Client: The target is the glycan binding protein Y3-like domain-containing protein from Exidia glandulosa HHB12029.

Target sequence: MRVLLISCVITLGLFVRGTRAGCFGGNGQVLDCSAHIDPFCTTQTTAFAAGDTLHACYGQEGHRCDLMTQNLGTANTSKFNDCVTAMNLMQIQCNGMGGTFQVGNFLYTYDPNSPTCALLD

Starting nanobody, numbered sequentially like the target: QVQLVESGGRLVQTGGSLRLSCAASGDISSIYYMGWFRQAPGKEREFVAAISTDVRIIYYADSVAGRFTISRDNAKNTVALQMNSLKPEDTAIYYCAANTREDLGEDWDYWGQGTQVTVSS

Folding the sequences together gives this model.
Amino acid sequence: MRVLLISCVITLGLFVRGTRAGCFGGNGQVLDCSAHIDPFCTTQTTAFAAGDTLHACYGQEGHRCDLMTQNLGTANTSKFNDCVTAMNLMQIQCNGMGGTFQVGNFLYTYDPNSPTCALLD
Amino acid sequence: QVQLVESGGRLVQTGGSLRLSCAASGDISSIYYMGWFRQAPGKEREFVAAISTDVRIIYYADSVAGRFTISRDNAKNTVALQMNSLKPEDTAIYYCAANTREDLGEDWDYWGQGTQVTVSS
Repeated sequence: MRVLLISCVITLGLFVRGTRAGCFGGNGQVLDCSAHIDPFCTTQTTAFAAGDTLHACYGQEGHRCDLMTQNLGTANTSKFNDCVTAMNLMQIQCNGMGGTFQVGNFLYTYDPNSPTCALLD
Repeated sequence: QVQLVESGGRLVQTGGSLRLSCAASGDISSIYYMGWFRQAPGKEREFVAAISTDVRIIYYADSVAGRFTISRDNAKNTVALQMNSLKPEDTAIYYCAANTREDLGEDWDYWGQGTQVTVSS
């Protein structure tokens, strides 16, 4: 079970880039999701309305990688390099547990998880 | 009623690439997800990939994540499956499917007739 216990930089500061990953704690799945970062960040070619979220689930050996982008501000476009930078920081800094990281108005989530991508909820 | 027509299946060598396409027609305004399933001889049908019609939710099965990419055409009536790094284990009849419900079960509402993909050594 993943618990979002930290959120050191959850800001609506539209002009301030976050510099810290908010790593997930608890009994999270340790999994390397780095192969999905570039494909995921490439899918963000259209503008996000305020509050919009893009979610991709990548199945991986009985587990999954949940990658997400959420717009916390007014309508805008997520930049490829911001997405890749945020995802790589979480991959490196969160010891495989995943986390969230905000760049400008966009919150990025890198979430190694279990079980594999479910067709049923 | 919705009609789904797959195309693009053929014989390809291991390590090769192939792009499948699926065209939807009829009463398509009710479709929430489009996706791909496959069935190898003597095996049960298995989920491959799905995409919501607004392109906000994307799912990949464990066996194909990182190698296959699902995408939706600007016309909204067509979904594609780009298949890279093909393996003999990818040999199957590939079915396009569409679902009108938000839940992702294996009993989708509409099915194509299938297109054969064969990956040789």

Consultant: Every structure and every effect on binding here is a computational prediction, not a measurement.

Client: How would you characterise the impact of the binder edits R56L and I58S on the bound state?

Consultant: It is predicted to be greatly destabilised. In the starting template, CDR2 lies along a target strand: R56 forms a salt bridge with the target's D52, and I58 rests on its A56 while making backbone hydrogen bonds with H55 and C57. The variant has no reliable pose. Losing the charge, the hydrophobic bulk or both could be responsible.

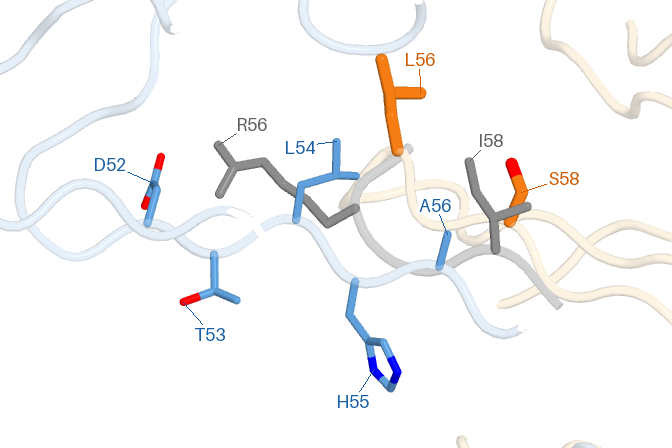
R56L and I58S, laid onto the earlier pose near target D52, H55 and A56, with old side chains gray, new ones orange and target residues blue. Throughout, dashed lines are the polar contacts of just the one model drawn; the text counts only contacts that most of the models share.

Client: In which direction do I58K and Y59F push binding?

Consultant: Sharply downward, by prediction. The binder's Y59 normally leans on the target's C57 and C117, but this variant cannot be placed with confidence. Putting a charged lysine against the target's nonpolar A56 seems the likelier problem, though Y59F is never tested alone.

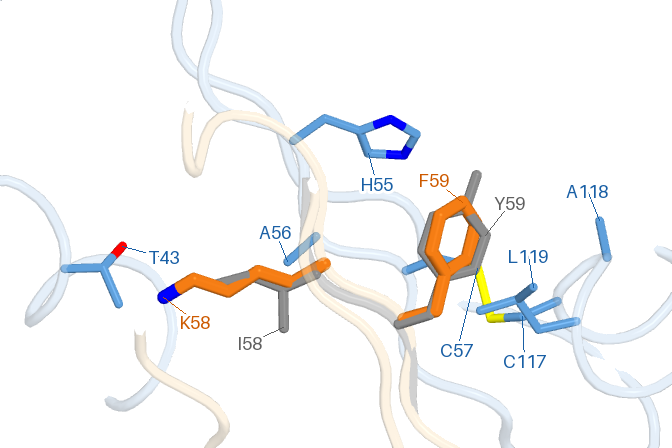
I58K and Y59F near target A56, C57 and C117.

Client: What verdict would you give I57T with G105R?

Consultant: Favourable; predicted binding goes up, and both edits enter the template. Binder position 57 only grazes the target's H55 either way. In CDR3, G105 merely brushes the target's L119 and L120, whereas R105 makes a backbone hydrogen bond with L119 and rests against L120. That suggests a better grip on the target's tail, although the edits' contributions are not separated.

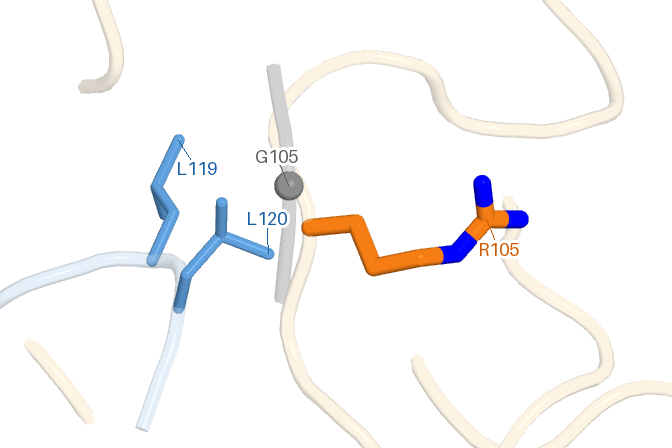
G105R beside target L119 and L120.

Client: Do I58L and E106D make this a weaker binder?

Consultant: Not weaker, just about equivalent in the prediction, so the template stays. L58 keeps the backbone bonds and the contact with target A56, and also reaches T43. The binder's acidic residue at 106 trades the target's L119 for D121. Leucine appears to be a fair substitute for isoleucine.

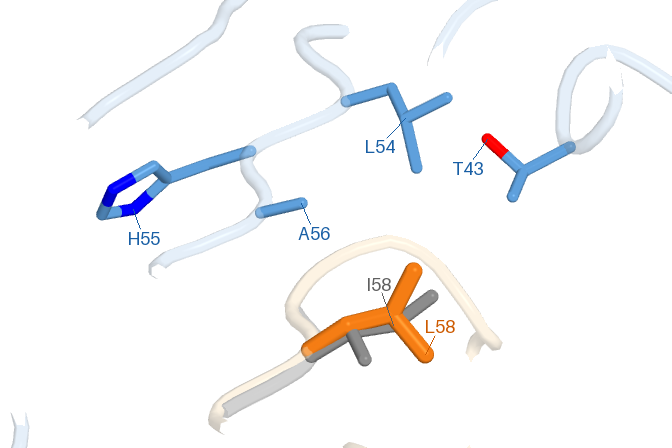
I58L among target T43, L54, H55 and A56.

Client: Would I58F be a setback?

Consultant: No, a predicted advance, and it joins the template. F58 retains the backbone bonds with target H55 and C57 and covers L54 as well as A56. This edit comes alone, so the credit is its own; the broad ring probably buries more of the strand's hydrophobic face.

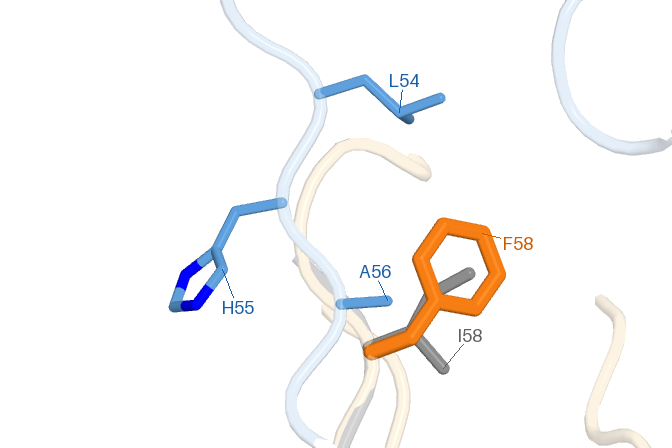
I58F with target L54, H55 and A56.

Client: What do L104I and R105V do to the bound state?

Consultant: It is predicted to be essentially unaltered, and neither is kept. I104 still sits against the target's L119 but lacks L104's backbone bond with L120. R105 touches the tail only lightly in this template, as does V105. Neither that bond nor the arginine seems indispensable here.

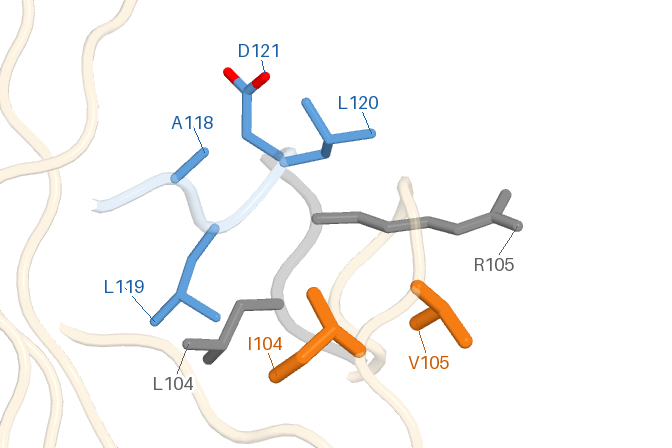
L104I and R105V beside target A118 through D121.

Client: Which way do R56K and Y59P move binding?

Consultant: Downward, in the prediction, and the binder adopts a different pose. K56 pairs with the target's D111 instead of D52, and P59 leaves C57 for G22, C23, F24 and G99. Proline lacks a backbone NH and suits strands poorly, so it may upset the original pairing, but lysine could share the blame.

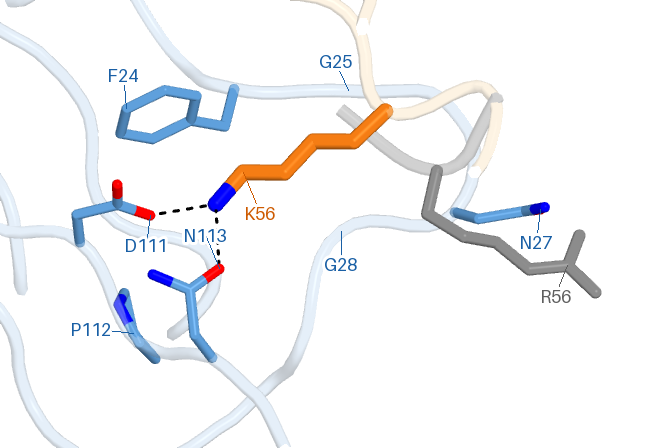
R56K, with the old binder laid onto the new pose, near target F24, G28, D111 and N113.

Client: What is your verdict on T57D with Y59L?

Consultant: Neutral; predicted binding is about flat, and the template stands. The binder's D57 gains a hydrogen bond to the target's H55, while L59 leans on C57 as tyrosine does. The extra bond brings no net benefit, and an aromatic ring appears optional at 59.

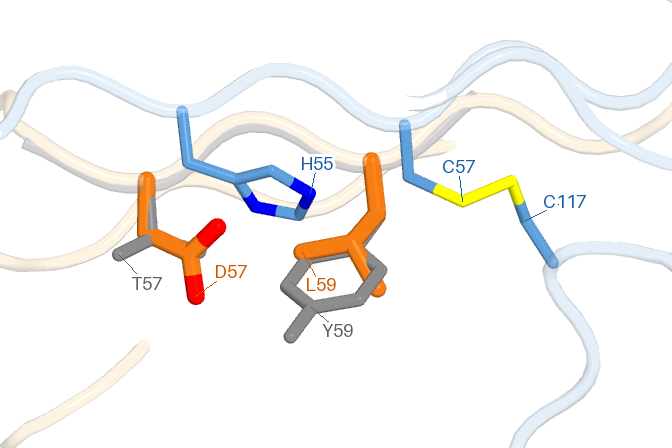
Y59L and T57D near target H55, C57 and C117.

Client: I wonder whether R56N and T57K weaken the binder.

Consultant: Yes, it is predicted to be much weaker. N56 keeps the backbone bond with target H55 but loses the salt bridge with D52, while K57 grazes H55 just as threonine does. The missing charge pair is the visible change and the natural suspect, though the lysine is not cleared.

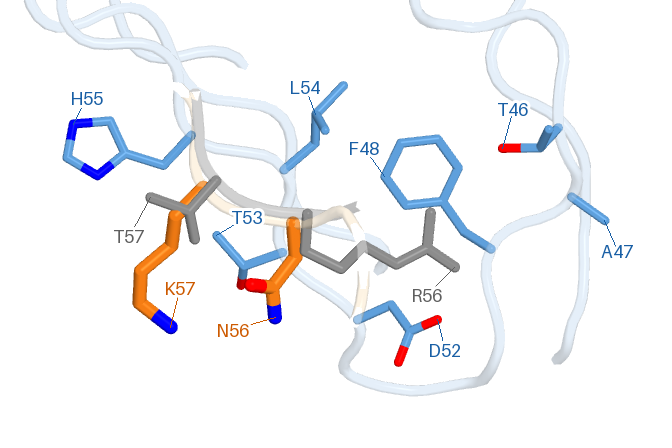
R56N and T57K near target D52, T53, L54 and H55.

Client: Would Y59E with R105F be a move backward?

Consultant: Yes, predicted binding worsens greatly. E59 still touches the target's C57, adds L119, and hydrogen-bonds to the backbone of A118 and L119; the binder's F47 also picks up L120. F105, however, has no lasting contact. Burying a carboxylate among nonpolar residues may cost more than the new bonds repay, but either edit could be responsible.

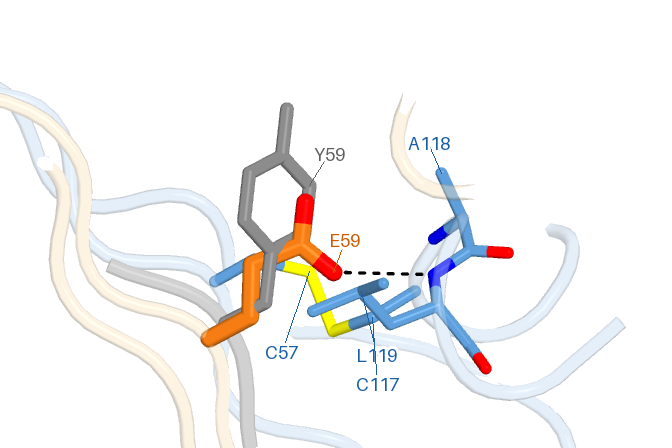
Y59E with target C57, C117, A118 and L119.

Client: How does the bound state respond to I31L and D103S?

Consultant: It is predicted to be stabilised, and both edits enter the template. Position 31, in CDR1, makes no steady contact before or after. S103 brushes the target's L120 and D121, where aspartate brushes only L120, and the binder's Y59 gains L120. Removing a negative charge near the acidic D121 plausibly helps, though I31L could contribute indirectly.

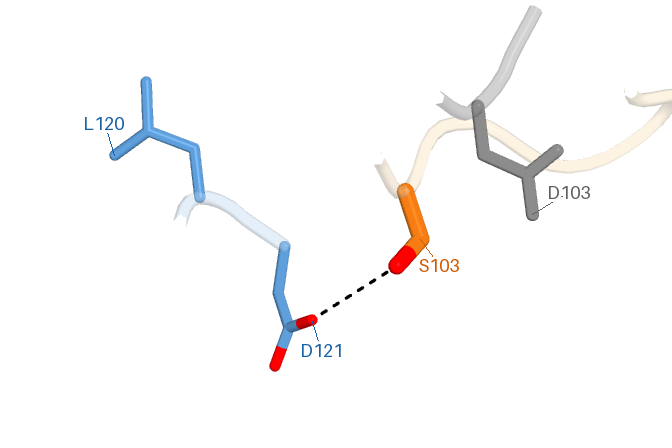
D103S beside target L120 and D121.

Client: Where do F58N and L104W take binding?

Consultant: Far downward, by prediction, with no trustworthy pose. Polar asparagine replaces the ring covering the target's L54 and A56, and bulky tryptophan replaces the leucine whose backbone bonds with L120. Both parts of the interface change at once, so I cannot apportion the loss.

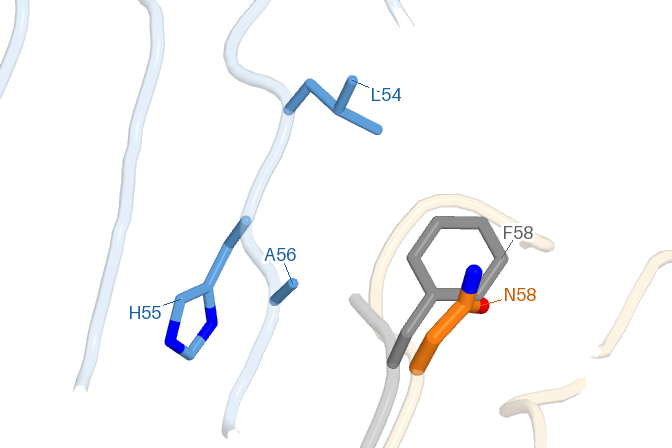
F58N with target L54, H55 and A56.

Client: How would you judge E102F?

Consultant: Very unfavourable; predicted binding drops and no dependable pose emerges. The binder's E102 only skims the target's D121, so the contacts do not explain this. Perhaps the edit disturbs the shape of CDR3.

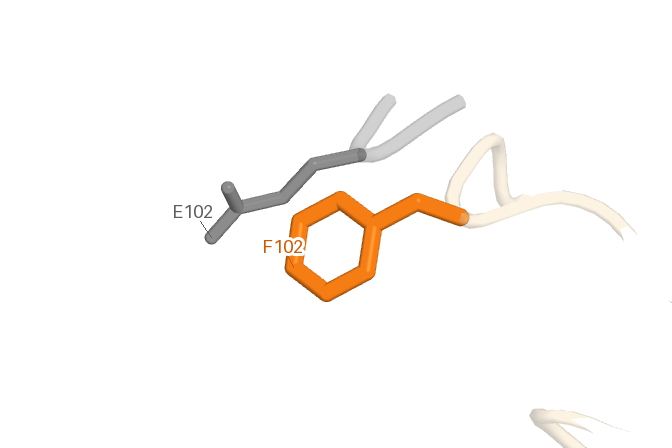
E102F, with no target residue close enough to draw.

Client: Does R101K leave a weaker binder?

Consultant: No, a roughly equivalent one is predicted, and the template is unchanged. Neither residue holds a contact with the target, and this CDR3 swap preserves the positive charge.

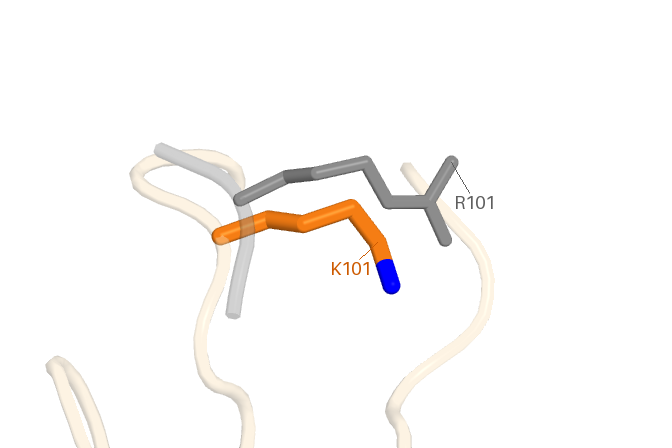
R101K, with no target residue near enough to show.

Client: Would L104H with R105M set the binder back?

Consultant: Yes, predicted binding worsens. H104 loses the backbone bond with target L120 and makes no steady contact. In this template R105 forms a salt bridge with D121; M105 still touches L119 and D121 but cannot pair charges. The binder's F47 also loses A118, and Y59 exchanges C117 and L120 for L119. Since the earlier I104 and V105 pair is tolerated, this may reflect a wider rearrangement around the tail rather than any single bond.

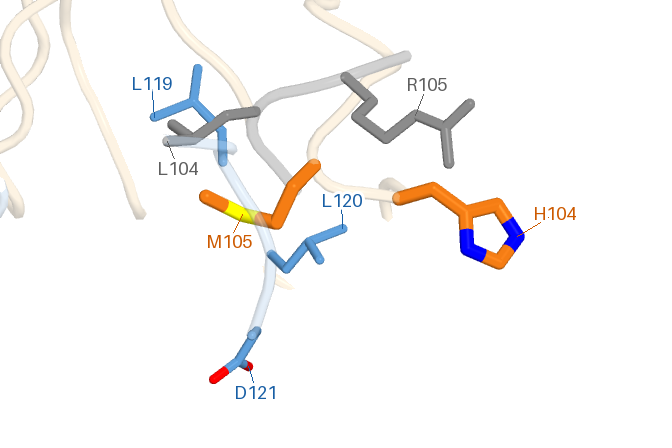
R105M and L104H, with the old binder laid onto the new pose, beside target L119, L120 and D121.

Client: What impact does D107E have on the bound state?

Consultant: It is predicted to be practically unaltered, so the edit is not kept. Neither acid at this CDR3 position engages the target, and the extra length seems to matter little.

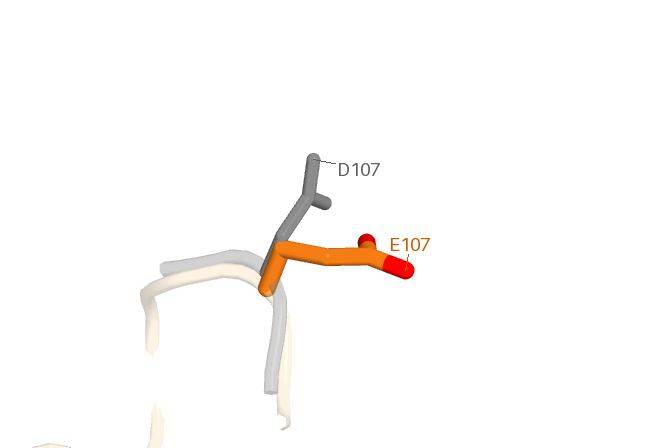
D107E, with no target residue close enough to draw.

Client: In which direction does F58G push binding?

Consultant: Steeply downward, in the prediction. The backbone bonds with target H55 and C57 survive, but the cover over L54 and A56 is gone. The binder's R56 now leans on L54 and loses its salt bridge with D52, while R105 adds packing on D121. Strand pairing alone seems insufficient, and the ring may also help position R56.

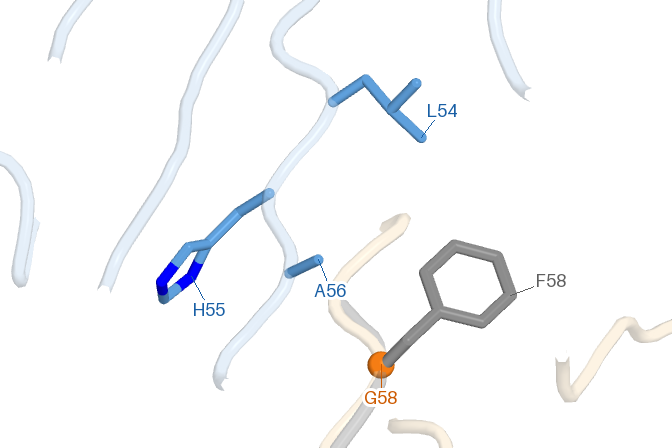
F58G with target L54, H55 and A56.

Client: And your verdict on R56H?

Consultant: Unfavourable; predicted binding goes down. H56 still touches the target's D52 and keeps the backbone bond with H55, but the salt bridge disappears. Histidine is shorter and mostly neutral, and this lone edit supports the value of arginine's charge and reach.

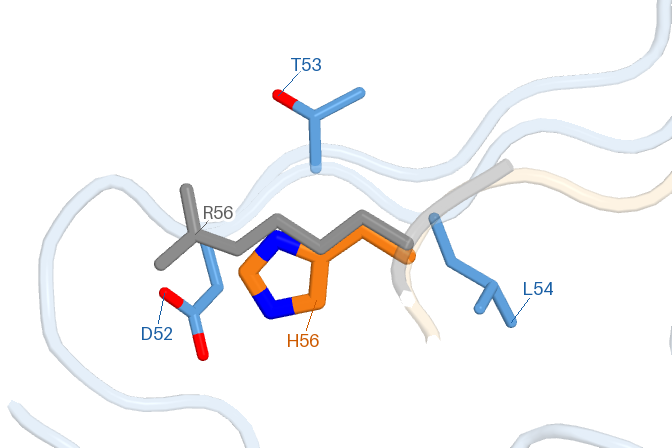
R56H with target D52, T53 and L54.

Client: Which design comes out best overall?

Consultant: The template carrying I31L, I57T, I58F, D103S and G105R. Its predicted binding is far better than the start's, and its interface is modelled with confidence.

Final sequence: QVQLVESGGRLVQTGGSLRLSCAASGDISSLYYMGWFRQAPGKEREFVAAISTDVRTFYYADSVAGRFTISRDNAKNTVALQMNSLKPEDTAIYYCAANTRESLREDWDYWGQGTQVTVSS

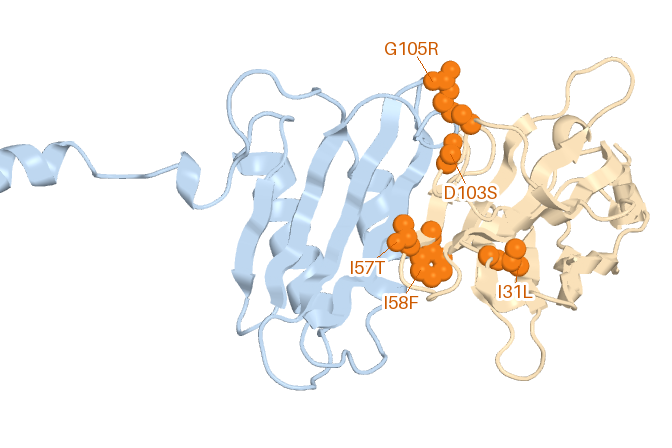
The whole final complex, with the target pale blue, the binder pale orange and side chains that differ from the start as orange spheres.

Client: What does this target want from a binder?

Consultant: The predictions favour backbone pairing with the target's H55, C57 and G59, through binder positions 56, 58 and 60, supported by suitable side chains. That means arginine at 56 for the target's D52, a large hydrophobe at 58 over L54 and A56, with phenylalanine the best tried, and tyrosine or leucine at 59 against C57. Position 57 is more permissive. The framework's F47, Y60, D62 and A65 also make contacts, but their alternatives are untested.

At the target's tail, the predictions favour leucine at binder position 104 and arginine at 105, facing L119 through D121, though isoleucine and valine are tolerated together in an earlier template. Serine at 103 may help as well. They argue against replacing R56, putting small or polar residues at 58, or introducing phenylalanine at 102. Proline or glutamate at 59, histidine or tryptophan at 104, and phenylalanine or methionine at 105 also look risky, although each appears only alongside another edit.